Target, a bacterial single-stranded DNA-binding protein: MRGYSKVIIMGNLTRDPELKYLPSGTAVTSFTVAVSRNYVLQSGEQREETSFFSVIVWGKQAENCNQFLKKGSPVFVDGRLRQRSWEDKDGQRRSVVEIVGFTVQFLGGRPSPEQEFEEQEEIPLPEEELPF

Starting design, a 92-residue minibinder: GPLDAYSDEELEQMMREYLEDMPEEEVEYFLEYSDALGELAYGYFDPDGMSIDEMIAGYRKLAELTDNKYALQDIENRISMLKYMREYQEQQ

The two are predicted to dock like this:
Amino acid sequence: MRGYSKVIIMGNLTRDPELKYLPSGTAVTSFTVAVSRNYVLQSGEQREETSFFSVIVWGKQAENCNQFLKKGSPVFVDGRLRQRSWEDKDGQRRSVVEIVGFTVQFLGGRPSPEQEFEEQEEIPLPEEELPF
Amino acid sequence: GPLDAYSDEELEQMMREYLEDMPEEEVEYFLEYSDALGELAYGYFDPDGMSIDEMIAGYRKLAELTDNKYALQDIENRISMLKYMREYQEQQ
Repeated sequence: MRGYSKVIIMGNLTRDPELKYLPSGTAVTSFTVAVSRNYVLQSGEQREETSFFSVIVWGKQAENCNQFLKKGSPVFVDGRLRQRSWEDKDGQRRSVVEIVGFTVQFLGGRPSPEQEFEEQEEIPLPEEELPF
Repeated sequence: GPLDAYSDEELEQMMREYLEDMPEEEVEYFLEYSDALGELAYGYFDPDGMSIDEMIAGYRKLAELTDNKYALQDIENRISMLKYMREYQEQQ
């Protein structure tokens, strides 16, 4: 059976997008979206979790993303999942899931200074060890 | 950055595979409607931008012009997210 995935996320860019042009002339842009959620533990304590998702888009949208988005910009992304896998230096299989952006909705003009993300030592490989 | 993990050839192949996995009617939506949807996404060359309510109204008008089910679902998703973001901003 042919597989299918869809994902919709909303959040804020962790840094400015990265743009390049392929030899075909096609633009490609990537950026990382911080998606936060708040919840309350059974103890009554409030917690905030933040997830980071890499997004890759092509074409006119890639140019628009690079032109209009910057660190902190709020964005919606509708896309599909893609897994990249490799073998690390210890011989273990590693993988990461990325979003191939189908459409992007820009949510506002300028990012608010009050929504700055603390700089985190986020390795671009939140290397999920897979049981493979 | 994430693009550094890929060669140019890999990025080209990823785009082709992504398009090949789409149903044909979804591809037709891309070819016919993606520019109009992109323009509403930010008013992409308008430095003043559009308000969330103006974007919602624009998407509703665009929905009246198509019966493509993928375009209509995408428009509905965008309106829903704009409504969610409007509520989020009001709480900030």

The site lies mostly on the target's strands. The binder's opening loop and first helix cover a patch around Leu22 and Trp58, bordered by Lys20, Arg80, Arg82 and Arg84. Later helices reach the target's Phe102, Phe68, Phe106 and Phe76.

All structures and outcomes here come from computer prediction, with no assay behind them. Each candidate is compared with the baseline, the best design up to that point.

## Candidate 1

Changing glutamate 12 to tryptophan would probably weaken binding. Glu12, in the binder's first helix, rests against the target's Leu22 and hydrogen-bonds to Ser24. The indole keeps only the Leu22 contact, and binder Met15 loses target Thr26. The polar link seems worth more than extra bulk.

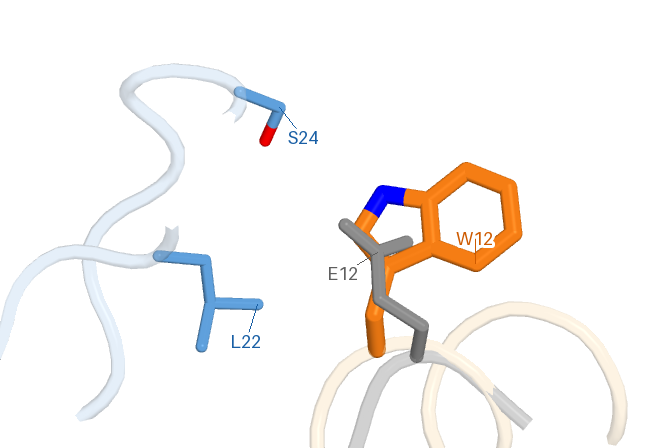
Glutamate 12 to tryptophan beside target Leu22 and Ser24, with the old side chain gray, the new one orange and target residues blue. Dashes in these pictures mark polar contacts in a single prediction; the description keeps to bonds found in a majority of the models.

## Candidate 2

After methionine 15 to isoleucine, phenylalanine 30 to proline and methionine 85 to serine, predicted binding deteriorates. Ile15 keeps the target's Trp58 but misses Thr26. Pro30, in helix 2, gives up target Phe102, while Ser85, in helix 5, loses Met10 and only grazes Leu107. All three reduce packing, and proline can also disrupt a helix, so no one edit can be blamed.

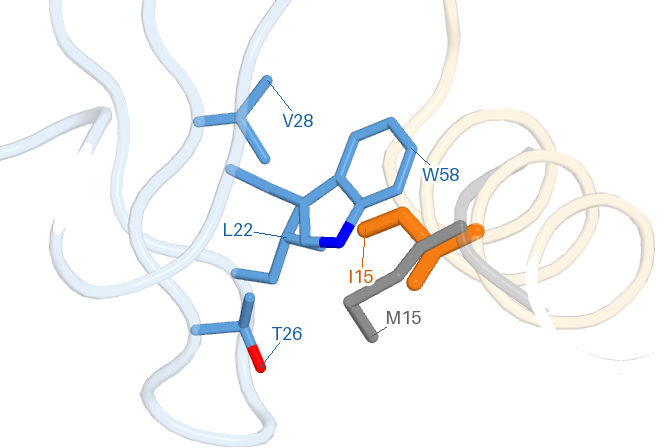
Methionine 15 to isoleucine among target Leu22, Thr26, Val28 and Trp58.

## Candidate 3

The predicted effect of aspartate 74 to tyrosine is unfavorable. In helix 5, Asp74 hydrogen-bonds to the target's Thr103 but sits near the like-charged Asp78. Tyrosine removes that repulsion, touches target Asp78 and Phe102, and bonds to Lys6 instead. That looks like a fair trade, so the contacts don't explain the result.

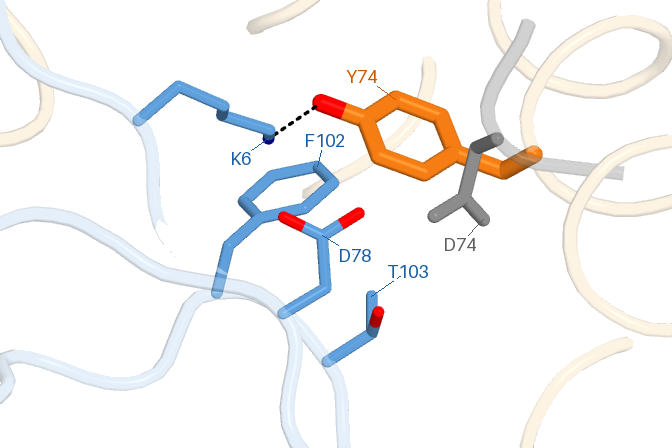
Aspartate 74 to tyrosine with target Lys6, Asp78, Phe102 and Thr103.

## Candidate 4

With glutamate 12 to arginine, binding would likely suffer. Arginine loses the bond to target Ser24 and only brushes Leu22. The binder moves, and its Glu39 gains a salt bridge to target Lys60. As with tryptophan, the missing Ser24 bond is a plausible cost.

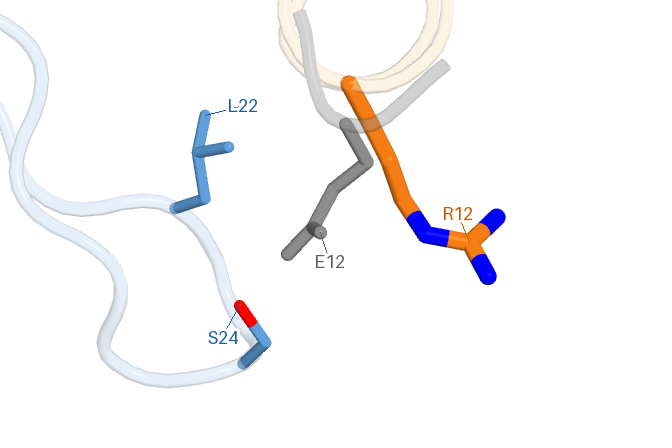
Glutamate 12 to arginine near target Leu22 and Ser24.

## Candidate 5

Computed binding declines after tyrosine 44 to histidine and arginine 78 to asparagine. The binder settles differently, and loop residue 44, previously without a lasting contact, lies along target Phe106 to Gly109 and bonds to the Gly108 backbone. In helix 5, the shorter Asn78 loses arginine's hydrogen bond to target Thr103. That loss may outweigh the gain, though neither edit is tested alone.

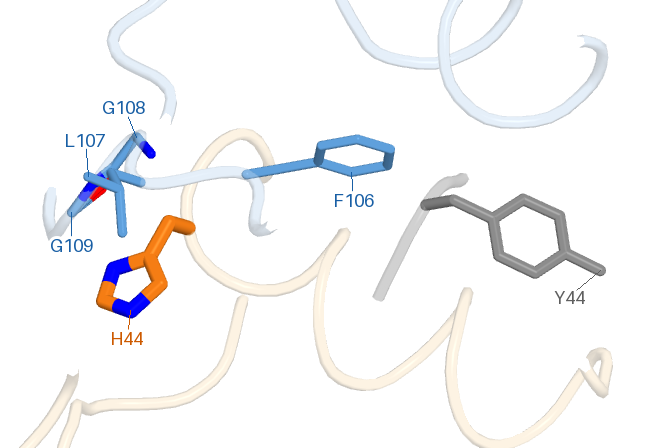
Tyrosine 44 to histidine along target Phe106 to Gly109, with the old binder overlaid on the new pose.

## Candidate 6

Tyrosine 42 to glutamine has essentially no predicted effect on binding. From helix 3, Tyr42 touches the target's Phe68 and Phe106, whereas glutamine keeps just Phe68. Tyrosine apparently gains little from this aromatic patch as it sits. The baseline keeps Tyr42.

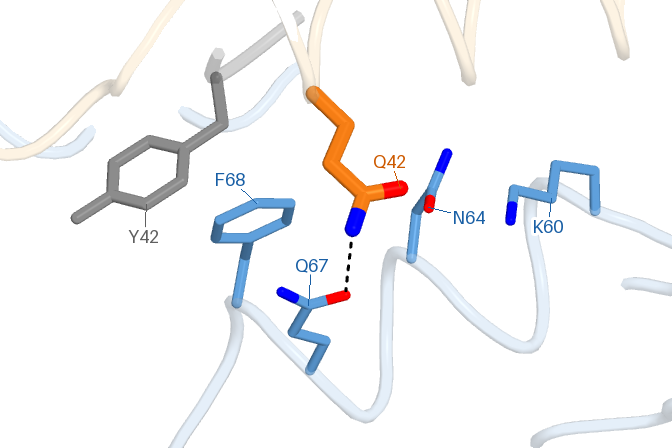
Tyrosine 42 to glutamine near target Lys60, Asn64, Gln67 and Phe68, with the old binder overlaid on the new pose.

## Candidate 7

Changing glutamate 26 to phenylalanine would probably compromise binding. Glu26, in helix 2, forms a salt bridge with the target's Arg80 and leans on Phe102. The uncharged ring holds neither, and binder Met22 also loses Phe102. An acid seems better suited to this spot beside an arginine.

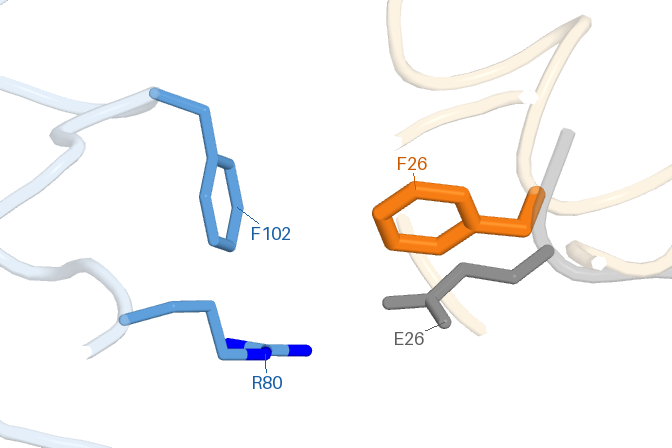
Glutamate 26 to phenylalanine beside target Arg80 and Phe102.

## Candidate 8

Predicted binding deteriorates sharply after leucine 11 to phenylalanine and phenylalanine 30 to isoleucine. In the baseline, Leu11 of helix 1 nestles against target Leu22 and Val28, its backbone bonded to Trp58, while Phe30 meets Phe102. The candidate cannot be placed reliably, so there are no new contacts to read. Crowding at position 11 is one possible cause.

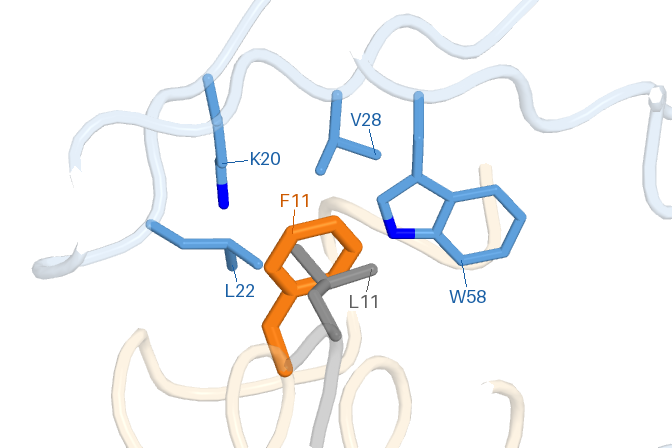
Leucine 11 to phenylalanine among target Lys20, Leu22, Val28 and Trp58.

## Candidate 9

The computed effect of proline 2 to serine with phenylalanine 30 to glutamate is unfavorable. In the opening loop, proline's firm contact with target Ser30 dwindles to a light touch. The binder's Glu30 still reaches target Phe102, but offers it a charge in place of a ring. Either loss of nonpolar surface could be responsible.

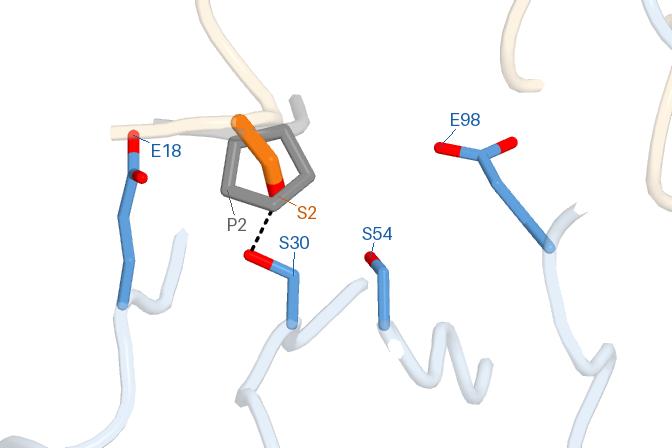
Proline 2 to serine near target Glu18, Ser30, Ser54 and Glu98.

## Candidate 10

With tyrosine 42 to arginine and methionine 81 to phenylalanine, binding would likely be weaker. Arg42 keeps the target's Phe68 and swaps Phe106 for Phe117. Phe81, in helix 5, adds target Met10 and Leu107 to the existing Phe76 contact. However, the binder is repositioned and its Tyr59 loses a hydrogen bond to target Gln105, so the added bulk or charge may disturb the wider fit.

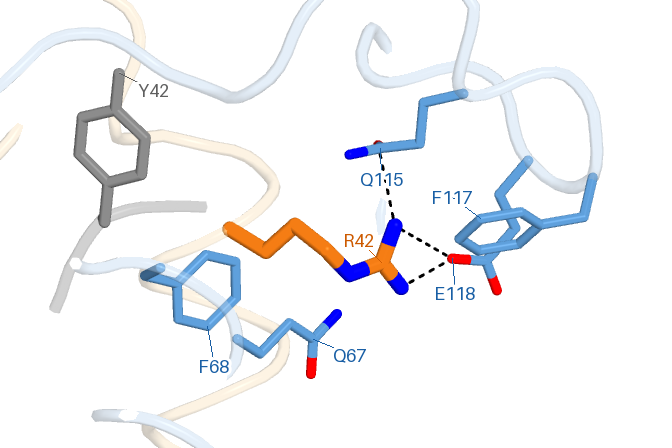
Tyrosine 42 to arginine near target Gln67, Phe68 and Phe117, with the old binder overlaid on the new pose.

## Candidate 11

Predicted binding remains comparable after alanine 41 to tyrosine. Ala41, in helix 3, skims target Val104 to Phe106, and the large ring finds no stable partner. The binder rearranges, gaining a salt bridge from its Glu20 to target Arg2 and losing the one from Glu26 to Arg80. These changes may roughly cancel, and the baseline stands.

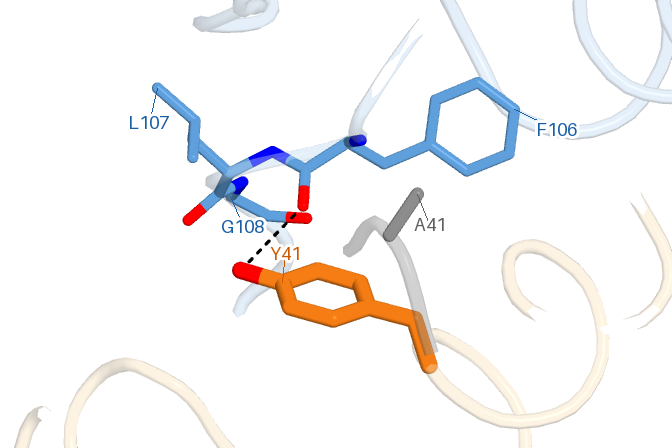
Alanine 41 to tyrosine near target Phe106, Leu107 and Gly108, with the old binder overlaid on the new pose.

## Candidate 12

The predicted effect of glutamate 12 to aspartate with glutamate 26 to aspartate is negative. Both keep their charge but lose a methylene. Asp12 no longer bonds to target Ser24, Asp26 reaches neither Arg80 nor Phe102, and the binder shifts. Charge alone appears insufficient without the length to deliver it.

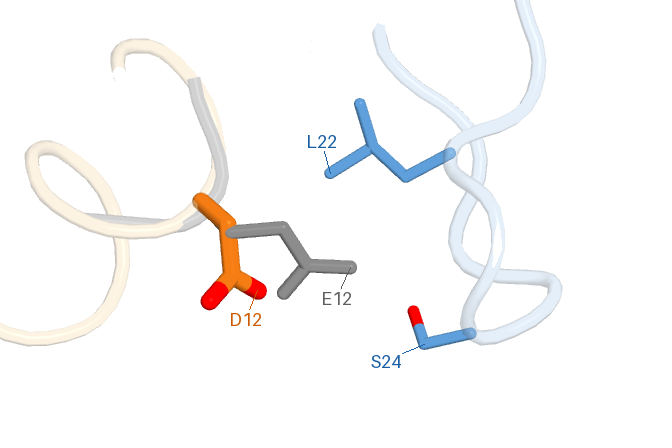
Glutamate 12 to aspartate beside target Leu22 and Ser24.

## Candidate 13

Changing tyrosine 42 to phenylalanine would probably improve binding. Without the hydroxyl, the ring keeps target Phe68 and Phe106 and adds Asn64, Cys65, Leu69 and Val104. A fully nonpolar ring presumably enters this largely hydrophobic pocket more easily than tyrosine, glutamine or arginine, whose polar ends are costly to bury. This candidate becomes the baseline.

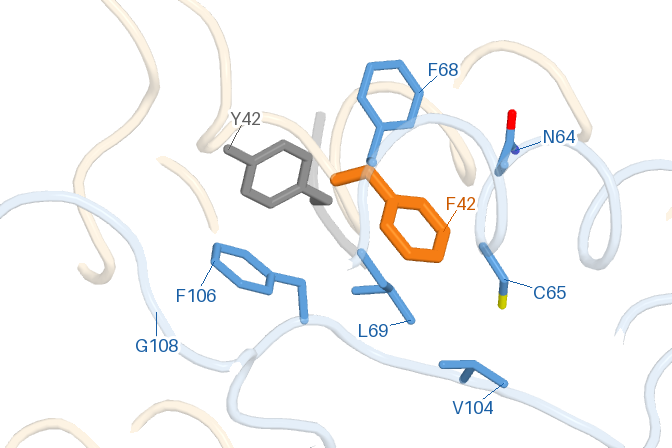
Tyrosine 42 to phenylalanine among target Asn64, Cys65, Phe68, Leu69, Val104 and Phe106.

## Candidate 14

Computed binding improves after tyrosine 18 to glutamate, serine 34 to proline and tyrosine 84 to isoleucine. In helix 1, the binder's Glu18 gives up tyrosine's contact with target Phe102, keeps Val100, and forms salt bridges with Arg80 and Arg82. Loop residue 34 goes from grazing target Lys60 to touching Phe132, while Ile84, in helix 5, lets go of Met10. Charge pairing is an appealing explanation, but it isn't isolated. All three edits enter the baseline.

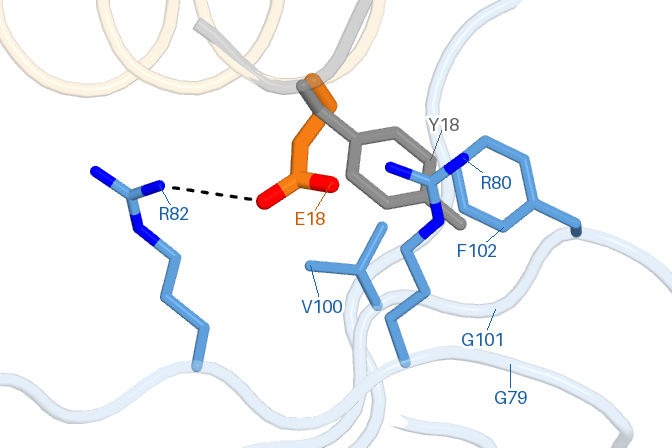
Tyrosine 18 to glutamate near target Arg80, Arg82, Val100 and Phe102.

## Candidate 15

The predicted effect of glutamate 54 to glutamine, arginine 78 to serine and arginine 86 to leucine is strongly unfavorable. In this baseline, Glu54 of helix 4 pairs with the target's Arg110, and Arg78 hydrogen-bonds to Gln61, Gln105 and the Val104 backbone. Neutral glutamine and short serine lose all these links. Position 86, in helix 5, has no lasting contact either way. The binder moves and its Ala41 loses backbone bonds to the target, suggesting that the polar links help hold it in register.

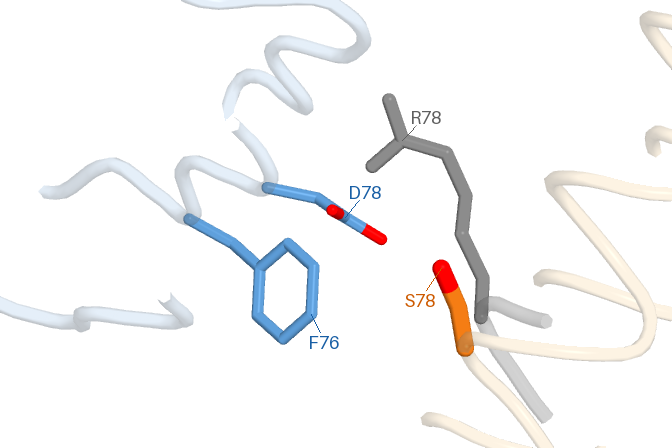
Arginine 78 to serine near target Phe76 and Asp78, with the old binder overlaid on the new pose.

## Candidate 16

With proline 2 to isoleucine and methionine 15 to leucine, binding would likely be stronger. Pro2 only skims the target in this baseline, whereas isoleucine lies against Ser30, Phe31, Ser54 and Ile56. Leu15 preserves both target Thr26 and Trp58, which the earlier Ile15 did not. The binder's Glu18 loses its bridge to Arg82, but broader packing at position 2 may more than compensate. Both edits are carried forward, with the credit undivided.

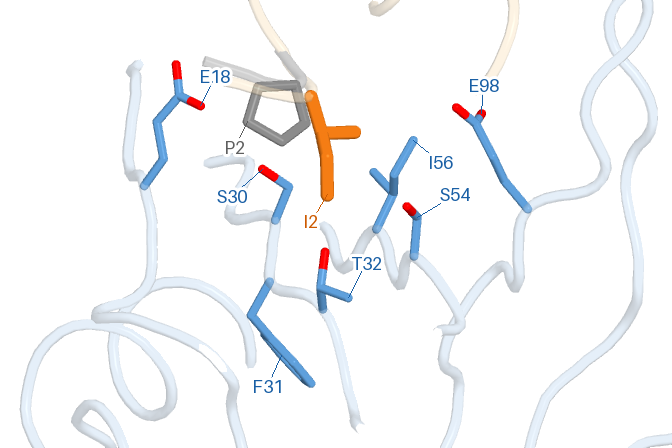
Proline 2 to isoleucine among target Ser30, Phe31, Ser54 and Ile56.

## Candidate 17

Predicted binding falls steeply after glutamate 12 to tryptophan and methionine 14 to tryptophan. Baseline Glu12 bonds to both the side chain and backbone of target Ser24, and Met14, also in helix 1, lies against Trp58 and Arg82. No dependable arrangement emerges for the candidate. Trp12 was already unfavorable alone, and a second indole may overcrowd the helix face.

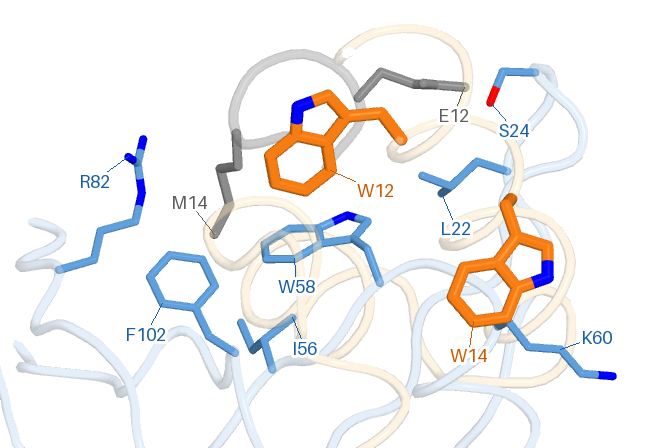
Glutamate 12 to tryptophan and methionine 14 to tryptophan, laid onto the baseline pose near target Leu22, Ser24, Trp58 and Arg82.

## Candidate 18

The computed effect of tyrosine 33 to serine, leucine 37 to valine and methionine 55 to glutamine is unfavorable. Loop residue Tyr33 covers the target's Lys60 and Gln61, while serine just brushes Lys60. In helix 4, Gln55 loses methionine's contact with target Leu107. Position 37, in helix 3, stays out of steady contact. Reduced packing at 33 or 55 is a likely cause.

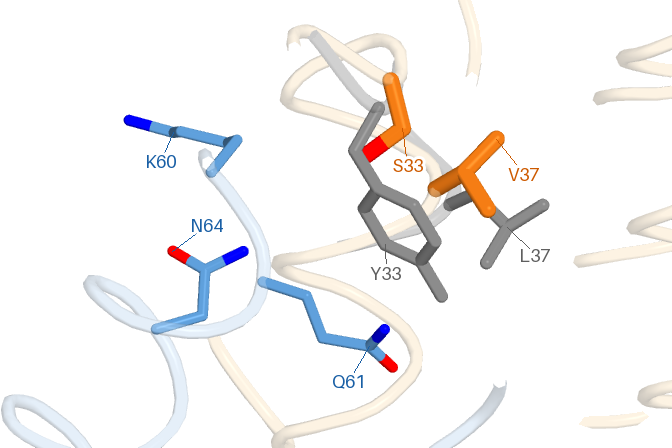
Tyrosine 33 to serine and leucine 37 to valine near target Lys60, Gln61 and Asn64.

## What this target wants

The best design overall is candidate 16: GILDAYSDEELEQMLREELEDMPEEEVEYFLEYPDALGELAFGYFDPDGMSIDEMIAGYRKLAELTDNKYALQDIENRISMLKIMREYQEQQ

It carries Ile2, Leu15, Glu18, Pro34, Phe42 and Ile84. Its modelled interface is confident, and its predicted binding is far better than the starting design's.

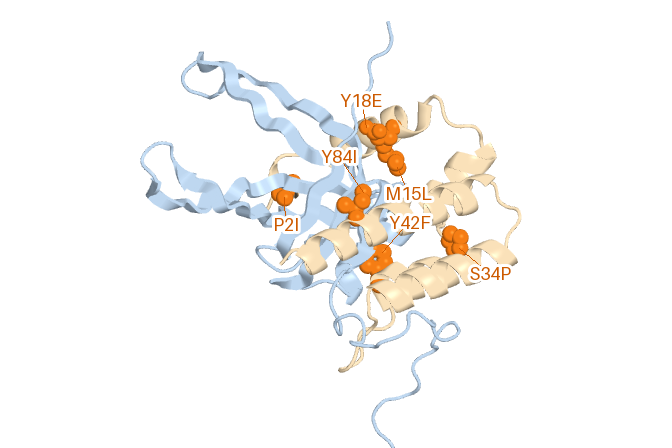
The final complex, with the target pale blue, the binder pale orange and side chains that differ from the start as orange spheres.

The predictions favor nonpolar side chains that fit closely. The clearest case, and the only gain isolated to one edit, is binder Phe42 in the pocket around target Phe68, Leu69 and Val104. They also favor Ile2 against target Ile56, medium-sized side chains at binder positions 11, 14 and 15 around target Leu22 and Trp58, and keeping the binder's rings at 30 and 33, though that evidence comes from combined edits.

At polar positions, they favor both charge and reach: binder Glu12 for target Ser24, Glu18 for Arg80, Glu54 for Arg110, and Arg78 for Gln61, Val104 and Gln105. Replacing binder Glu26 or Asp74 with an aromatic is disfavored, although neither holds a steady contact in the final model.

The things to avoid, on these predictions, are bulkier aromatics at positions 11, 12 and 14, shortening the long polar side chains, and adding local contacts at the expense of the surrounding hydrogen bonds.